Minibinder variants against a DUF3077 family protein

An aspartate that hydrogen-bonded to two consecutive residues of the binder's backbone marked this site on a DUF3077 family protein from Pseudomonadaceae. All structures and binding outcomes here came from computation, not experiment.

Target: MSISRIKTTNGYRFHGTGQADKKQNLFTVTPNLPATDVLQSVSDLLSTLEDPIYTAAMGECAHEGNYAWLVHHSLMSAKAALDAAIDGLMEAERLECESAQVEGKV

Starting binder: QRSYVRNISLSLSRDADGRRSLNLFLEADASPAVAARIGRLLARRLKAFLDEEGRDIPVYVDVLVDGRLRRFAA

Here is the predicted structure of the unmutated complex.
Amino acid sequence: MSISRIKTTNGYRFHGTGQADKKQNLFTVTPNLPATDVLQSVSDLLSTLEDPIYTAAMGECAHEGNYAWLVHHSLMSAKAALDAAIDGLMEAERLECESAQVEGKV
Amino acid sequence: QRSYVRNISLSLSRDADGRRSLNLFLEADASPAVAARIGRLLARRLKAFLDEEGRDIPVYVDVLVDGRLRRFAA
Repeated sequence: MSISRIKTTNGYRFHGTGQADKKQNLFTVTPNLPATDVLQSVSDLLSTLEDPIYTAAMGECAHEGNYAWLVHHSLMSAKAALDAAIDGLMEAERLECESAQVEGKV
Repeated sequence: QRSYVRNISLSLSRDADGRRSLNLFLEADASPAVAARIGRLLARRLKAFLDEEGRDIPVYVDVLVDGRLRRFAA
């Protein structure tokens, strides 16, 4: 199956909110998005982190704590998006494997 | 929900010649085939994005699956 037909799946939430024992999340990855579009957005998020990381490494940032939080949030967002896309890819691989097994026995 | 990406990190590295590279590390609980598709795609897209921004730096995507590390580059 072409990667362009693979879609994100539901349930990949991030950004915990409220008390930790409530397991509440402020954001979720939108399901049913083309995985290639999602992976491109993940790439864009990660690429924008180069400048904040460089500035912090050079000691030029007066808001080092704020940069750390921005980097953390961006990485958590990227992780959630990757999980949703990978789940779609793993399901497609499973279905292709099952189809090959049936075809091979017939 | 199944969590596939166990660790993600992004860093700027320097080699012995002082040249910088953008390094993405992923530890994933996925099949090697899916992990490789992701690694190749991310390396290509990250490099393309940086090239479009006029930044000529190498990009490496290192994917760890089942204790085996694989490096992808554009």

That aspartate, target D83, met the N-terminal loop of the 74-residue minibinder. The binder's first two strands covered target L46, E50, I53 and Y54, while its first helix ran from target M90 past L39 to D44. Each trial mutated the template, the best design up to that point, and was compared with it.

Trial 1. L12V ranked better and became the template. On the first strand, valine kept leucine's contacts with target I53 and Y54 and added E50. Binder R20 gained a salt bridge to E50 and binder I57 settled against it, suggesting that the shorter side chain let its neighbours approach.

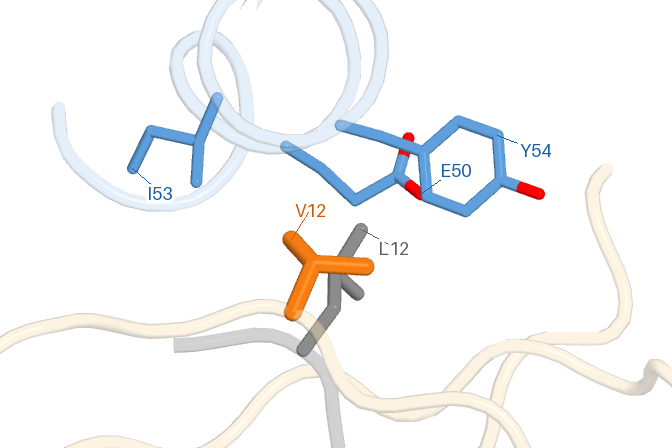
L12V is shown with the old side chain gray, the new one orange and target E50, I53 and Y54 blue. The close-ups each come from a single predicted structure, whose polar contacts are dashed; the discussion ignores those that don't recur across predictions.

Trial 2. S31M+R37Y was predicted to bind far more weakly. Loop residue S31 had hydrogen-bonded to target E93, and helix residue R37 to the backbone of target M1. The variant could not be placed reliably; losing either bond may have contributed.

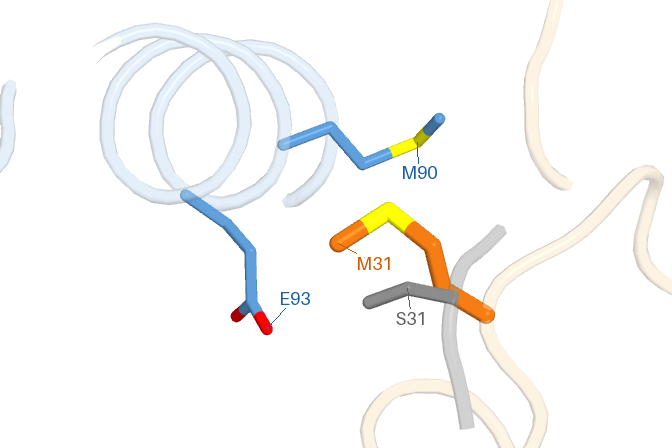
S31M is shown beside target M90 and E93.

Trial 3. With S31Y+F49Y, computed binding went down. The loop tyrosine lay against target M90, E93 and R94 but lacked serine's hydrogen bond to E93. The helix tyrosine retained target D44 and S47 but lost T48. Either loss could have mattered.

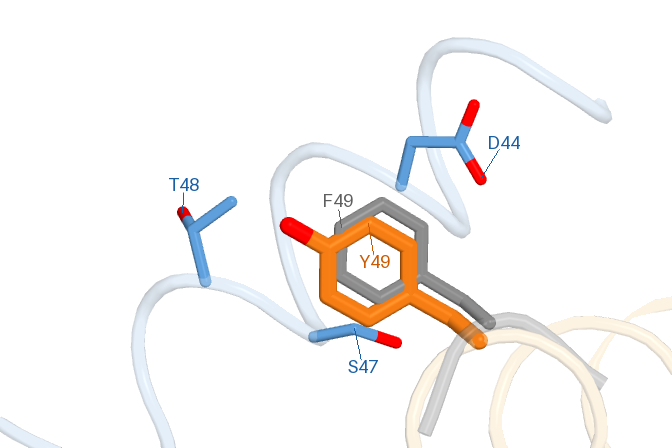
F49Y is shown with target D44, S47 and T48.

Trial 4. R20V was predicted to be deleterious. From the second strand, arginine had formed salt bridges with target E50 and D51 and rested against Y54. Valine kept only the Y54 contact, so this acidic patch probably needed the positive charge.

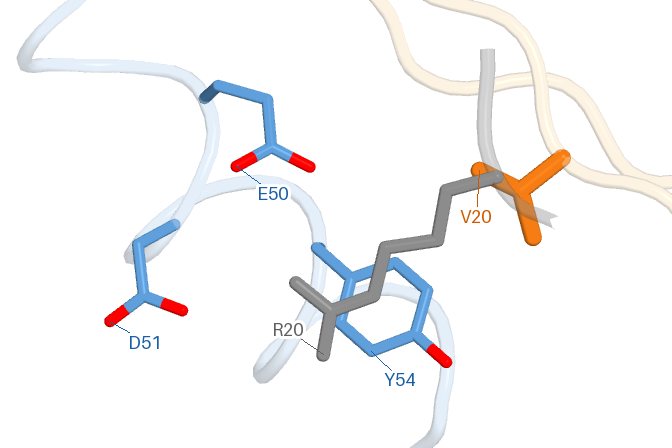
R20V is shown near target E50, D51 and Y54.

Trial 5. Q1Y+Y4L+L42T ranked far worse. In the template, Q1 had hydrogen-bonded to the target backbone at G11 and Y12, Y4 had bonded to target D87 and covered I86 and M90, and helix residue L42 had touched target S43. No dependable complex emerged, leaving the three effects unresolved.

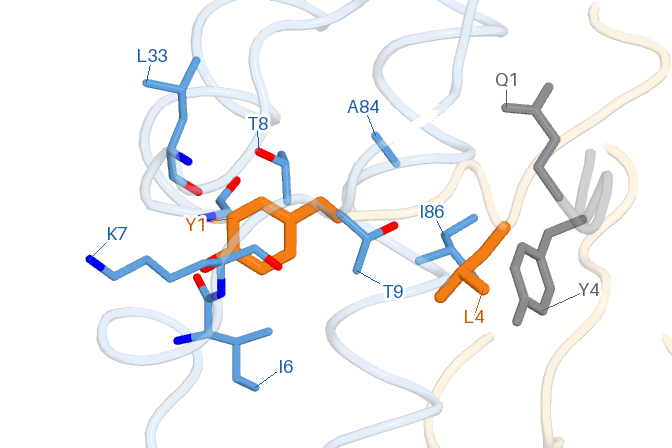
Y4L and Q1Y are laid onto the earlier design's pose, with target residues including I6, T8, A84 and I86.

Trial 6. Predicted binding was much weaker for V34L+R45K. On the first helix, V34 had nestled against target L89 and M90, while R45 had touched target Q40 and S43 and paired with D44. Both mutations were conservative, yet the binder's placement became uncertain, and the contacts did not explain why.

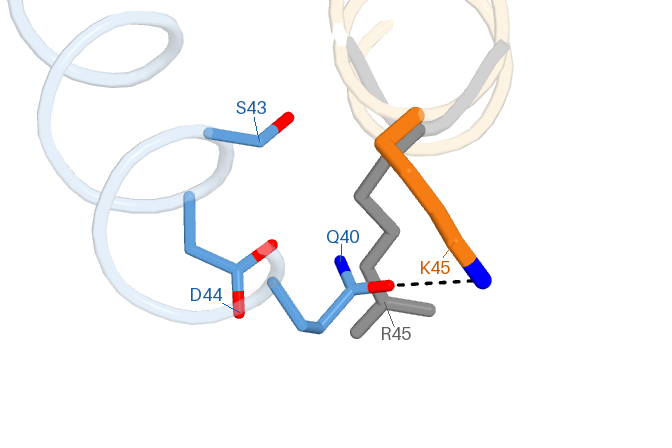
R45K is shown with target Q40, S43 and D44.

Trial 7. V12L+V34A+F49H ranked worse. Leucine gave up target E50, and alanine reached target L89 but no longer M90. Histidine lost target T48 while adding hydrogen bonds to D44 and S47, which apparently did not make up for the reduced packing.

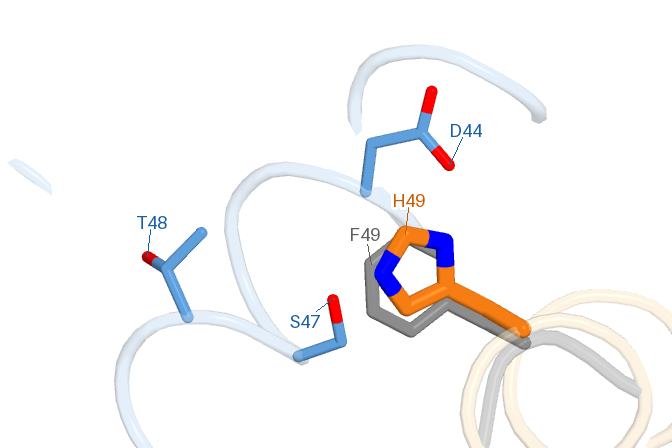
F49H is shown beside target D44, S47 and T48.

Trial 8. Computed binding fell sharply with R2S+R45I, and no reliable arrangement was found. R2 had held target Y12 through a backbone hydrogen bond, which serine could in principle keep. Isoleucine could not replace R45's salt bridge to target D44, a plausible cause that was not tested alone.

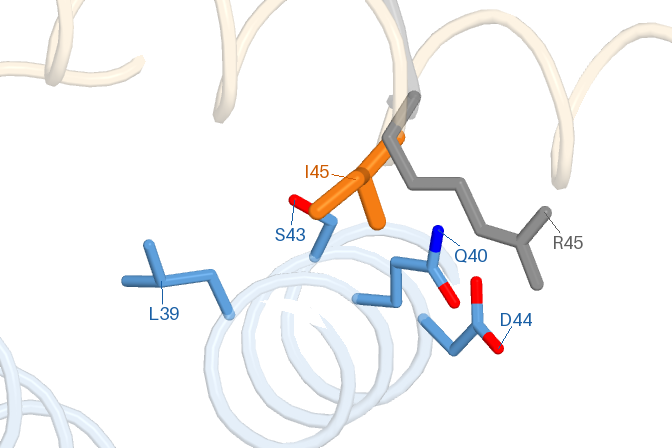
R45I is laid onto the earlier design's pose near target L39, Q40, S43 and D44.

Trial 9. I8V was predicted to bind more weakly. Isoleucine on the first strand had spanned target L75 and K79, whereas valine reached only K79; binder F49 also lost target T48. The missing carbon probably left the hydrophobic L75 less well covered.

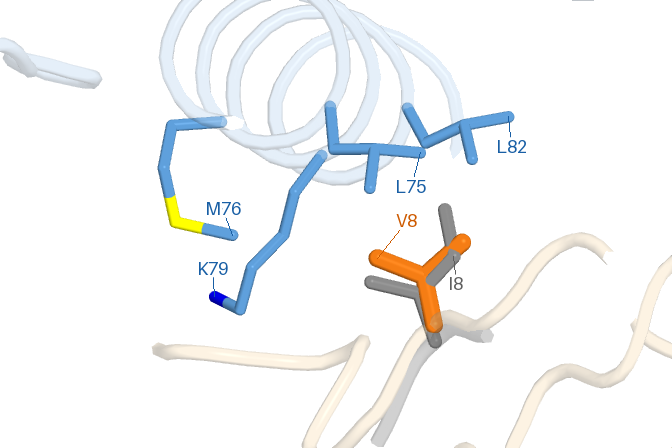
I8V is shown among target L75, M76, K79 and L82.

Trial 10. Q1S+Y4R was predicted to bind more tightly and was carried forward. Serine gave up glutamine's bonds to target G11 and Y12, and binder S3 lost its bond to target K79. Arginine preserved tyrosine's packing and backbone bond to target D83, while turning the hydrogen bond with D87 into a salt bridge. That charge pair likely outweighed the losses, although neither mutation was isolated.

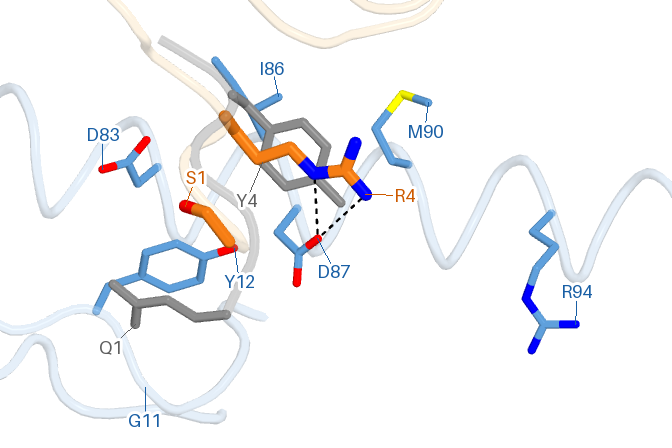
Y4R and Q1S are shown with target residues including G11, Y12, D83, D87 and M90.

Trial 11. V5F+L50D was predicted to be strongly deleterious. Loop residue V5 had made backbone bonds to target K79 and D83 and sat against L82, while helix residue L50 had only grazed target S47. The model gave no trustworthy complex. Crowding by the ring or a new negative charge near an acidic surface could have been responsible.

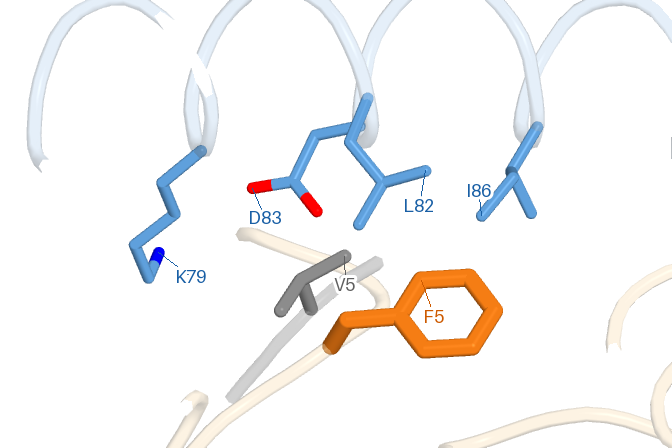
V5F is shown with target K79, L82, D83 and I86.

Trial 12. R4I ranked far worse. Isoleucine kept the backbone bond to target D83 and still touched I86, D87 and M90, but lost the salt bridge and the packing against D83. Binder R2 paired with D87 instead and released target Y12. Hydrophobic contact alone thus seemed insufficient at position 4.

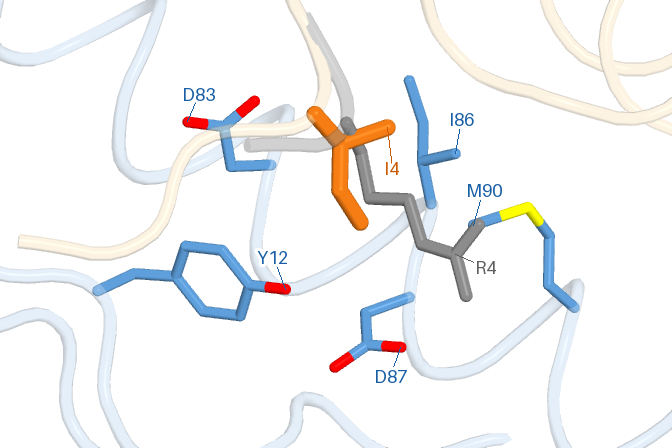
R4I is shown with target Y12, D83, I86, D87 and M90.

Trial 13. V5F alone made predicted binding much weaker. Valine's fit against target K79, L82 and D83 again gave way to an uncertain placement, this time without L50D. The ring was probably too large to let the loop make its backbone bonds.

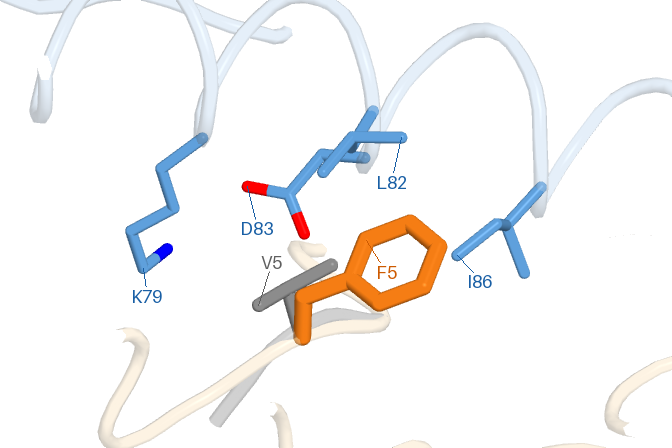
V5F is laid onto the earlier design's pose beside target K79, L82, D83 and I86.

Trial 14. For R4A+V12L+V34A, computed binding dropped steeply, with no credible complex. Alanine could not reproduce R4's salt bridge to target D87, and the other two mutations had previously shed contacts with target E50 and M90. The larger fall than in trial 7 pointed toward R4A, though the backgrounds differed.

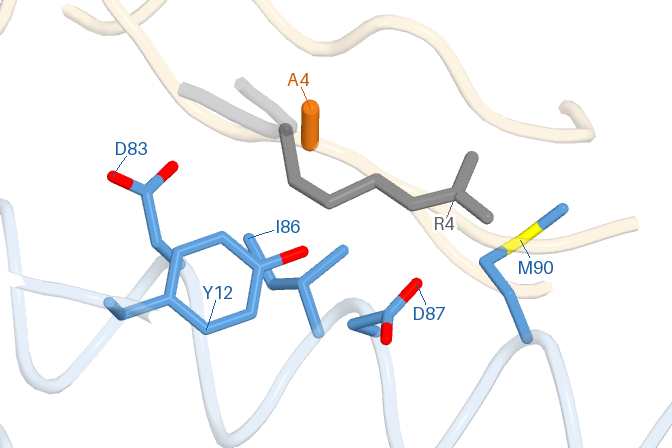
R4A is laid onto the earlier design's pose near target Y12, D83, I86, D87 and M90.

Trial 15. I38V+F49R+I57V was predicted to be beneficial and became the template. On the helix, V38 kept target L39 and I86 but lost L89, and R49 exchanged contacts with target S47 and T48 for a salt bridge to D44. Loop residue V57 only brushed target E50. Since packing diminished, the new charge pair was the likeliest explanation, but it was not tested separately.

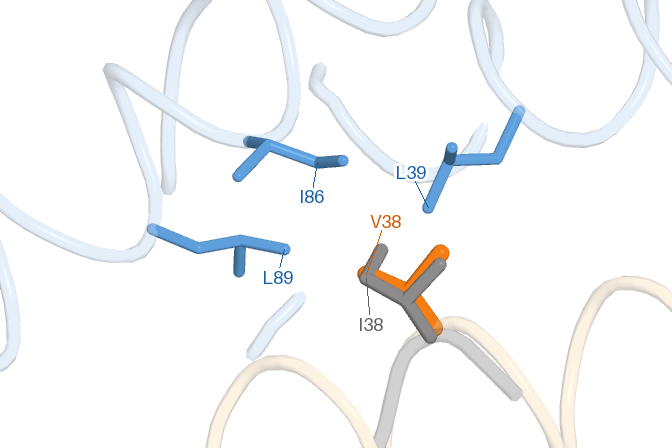
I38V is shown with target L39, I86 and L89.

Trial 16. Predicted binding was weaker with V12W+R37L+L46S. Tryptophan lost target E50, and both salt bridges of binder R20 disappeared. L37 kept target I3 and added L89. Serine traded packing against target S43, L46 and S47 for a hydrogen bond to D44. Bulk on the strand or thinner packing on the helix may each have hurt.

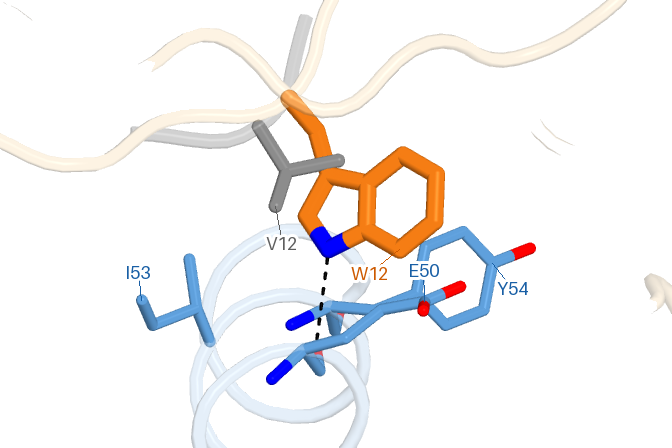
V12W is shown beside target E50, I53 and Y54.

Trial 17. V12L+V34A ranked worse. Leucine again lost target E50, and binder R20 lost its bridges to E50 and D51. Target M90 slipped away from binder positions 34 and 30. Valine appeared to fit both sites better, though their shares could not be separated.

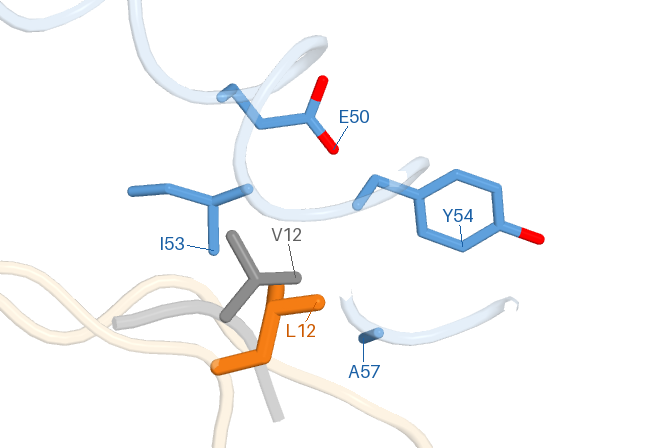
V12L is shown with target E50, I53, Y54 and A57.

The best design overall came from trial 15. It carried Q1S+Y4R+L12V+I38V+F49R+I57V and ranked far better than the start.

Final binder: SRSRVRNISLSVSRDADGRRSLNLFLEADASPAVAARVGRLLARRLKARLDEEGRDVPVYVDVLVDGRLRRFAA

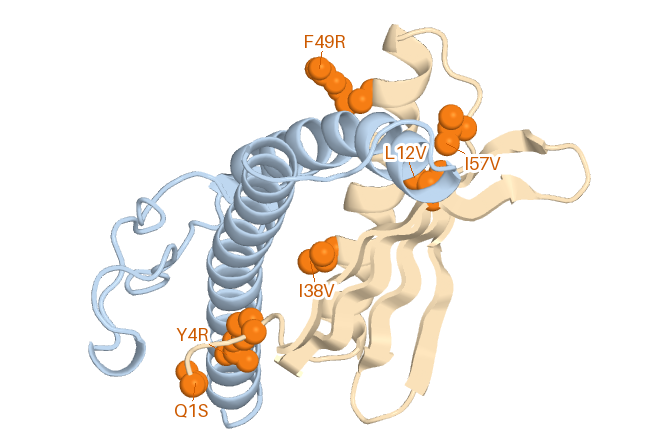
The final complex is shown with the target pale blue, the binder pale orange and side chains that differ from the start as orange spheres.

The predictions favored a binder that surrounded closely fitted hydrophobic contacts with arginines facing the target's acids: R4 at target D87, R20 at target E50 and D51 and, less certainly, R49 at target D44. Backbone bonds from binder positions 4 and 5 anchored the loop at target D83. Between the charges, size mattered, with valine preferred at binder positions 5 and 12 and isoleucine at 8 to reach target L75.

The predictions disfavored an aromatic ring at binder position 5, extra bulk at 12, a shorter side chain at 8, and aliphatic replacements at 4 or 20. They also supported keeping binder S31, V34, R45 and L46, although those were changed only alongside other mutations.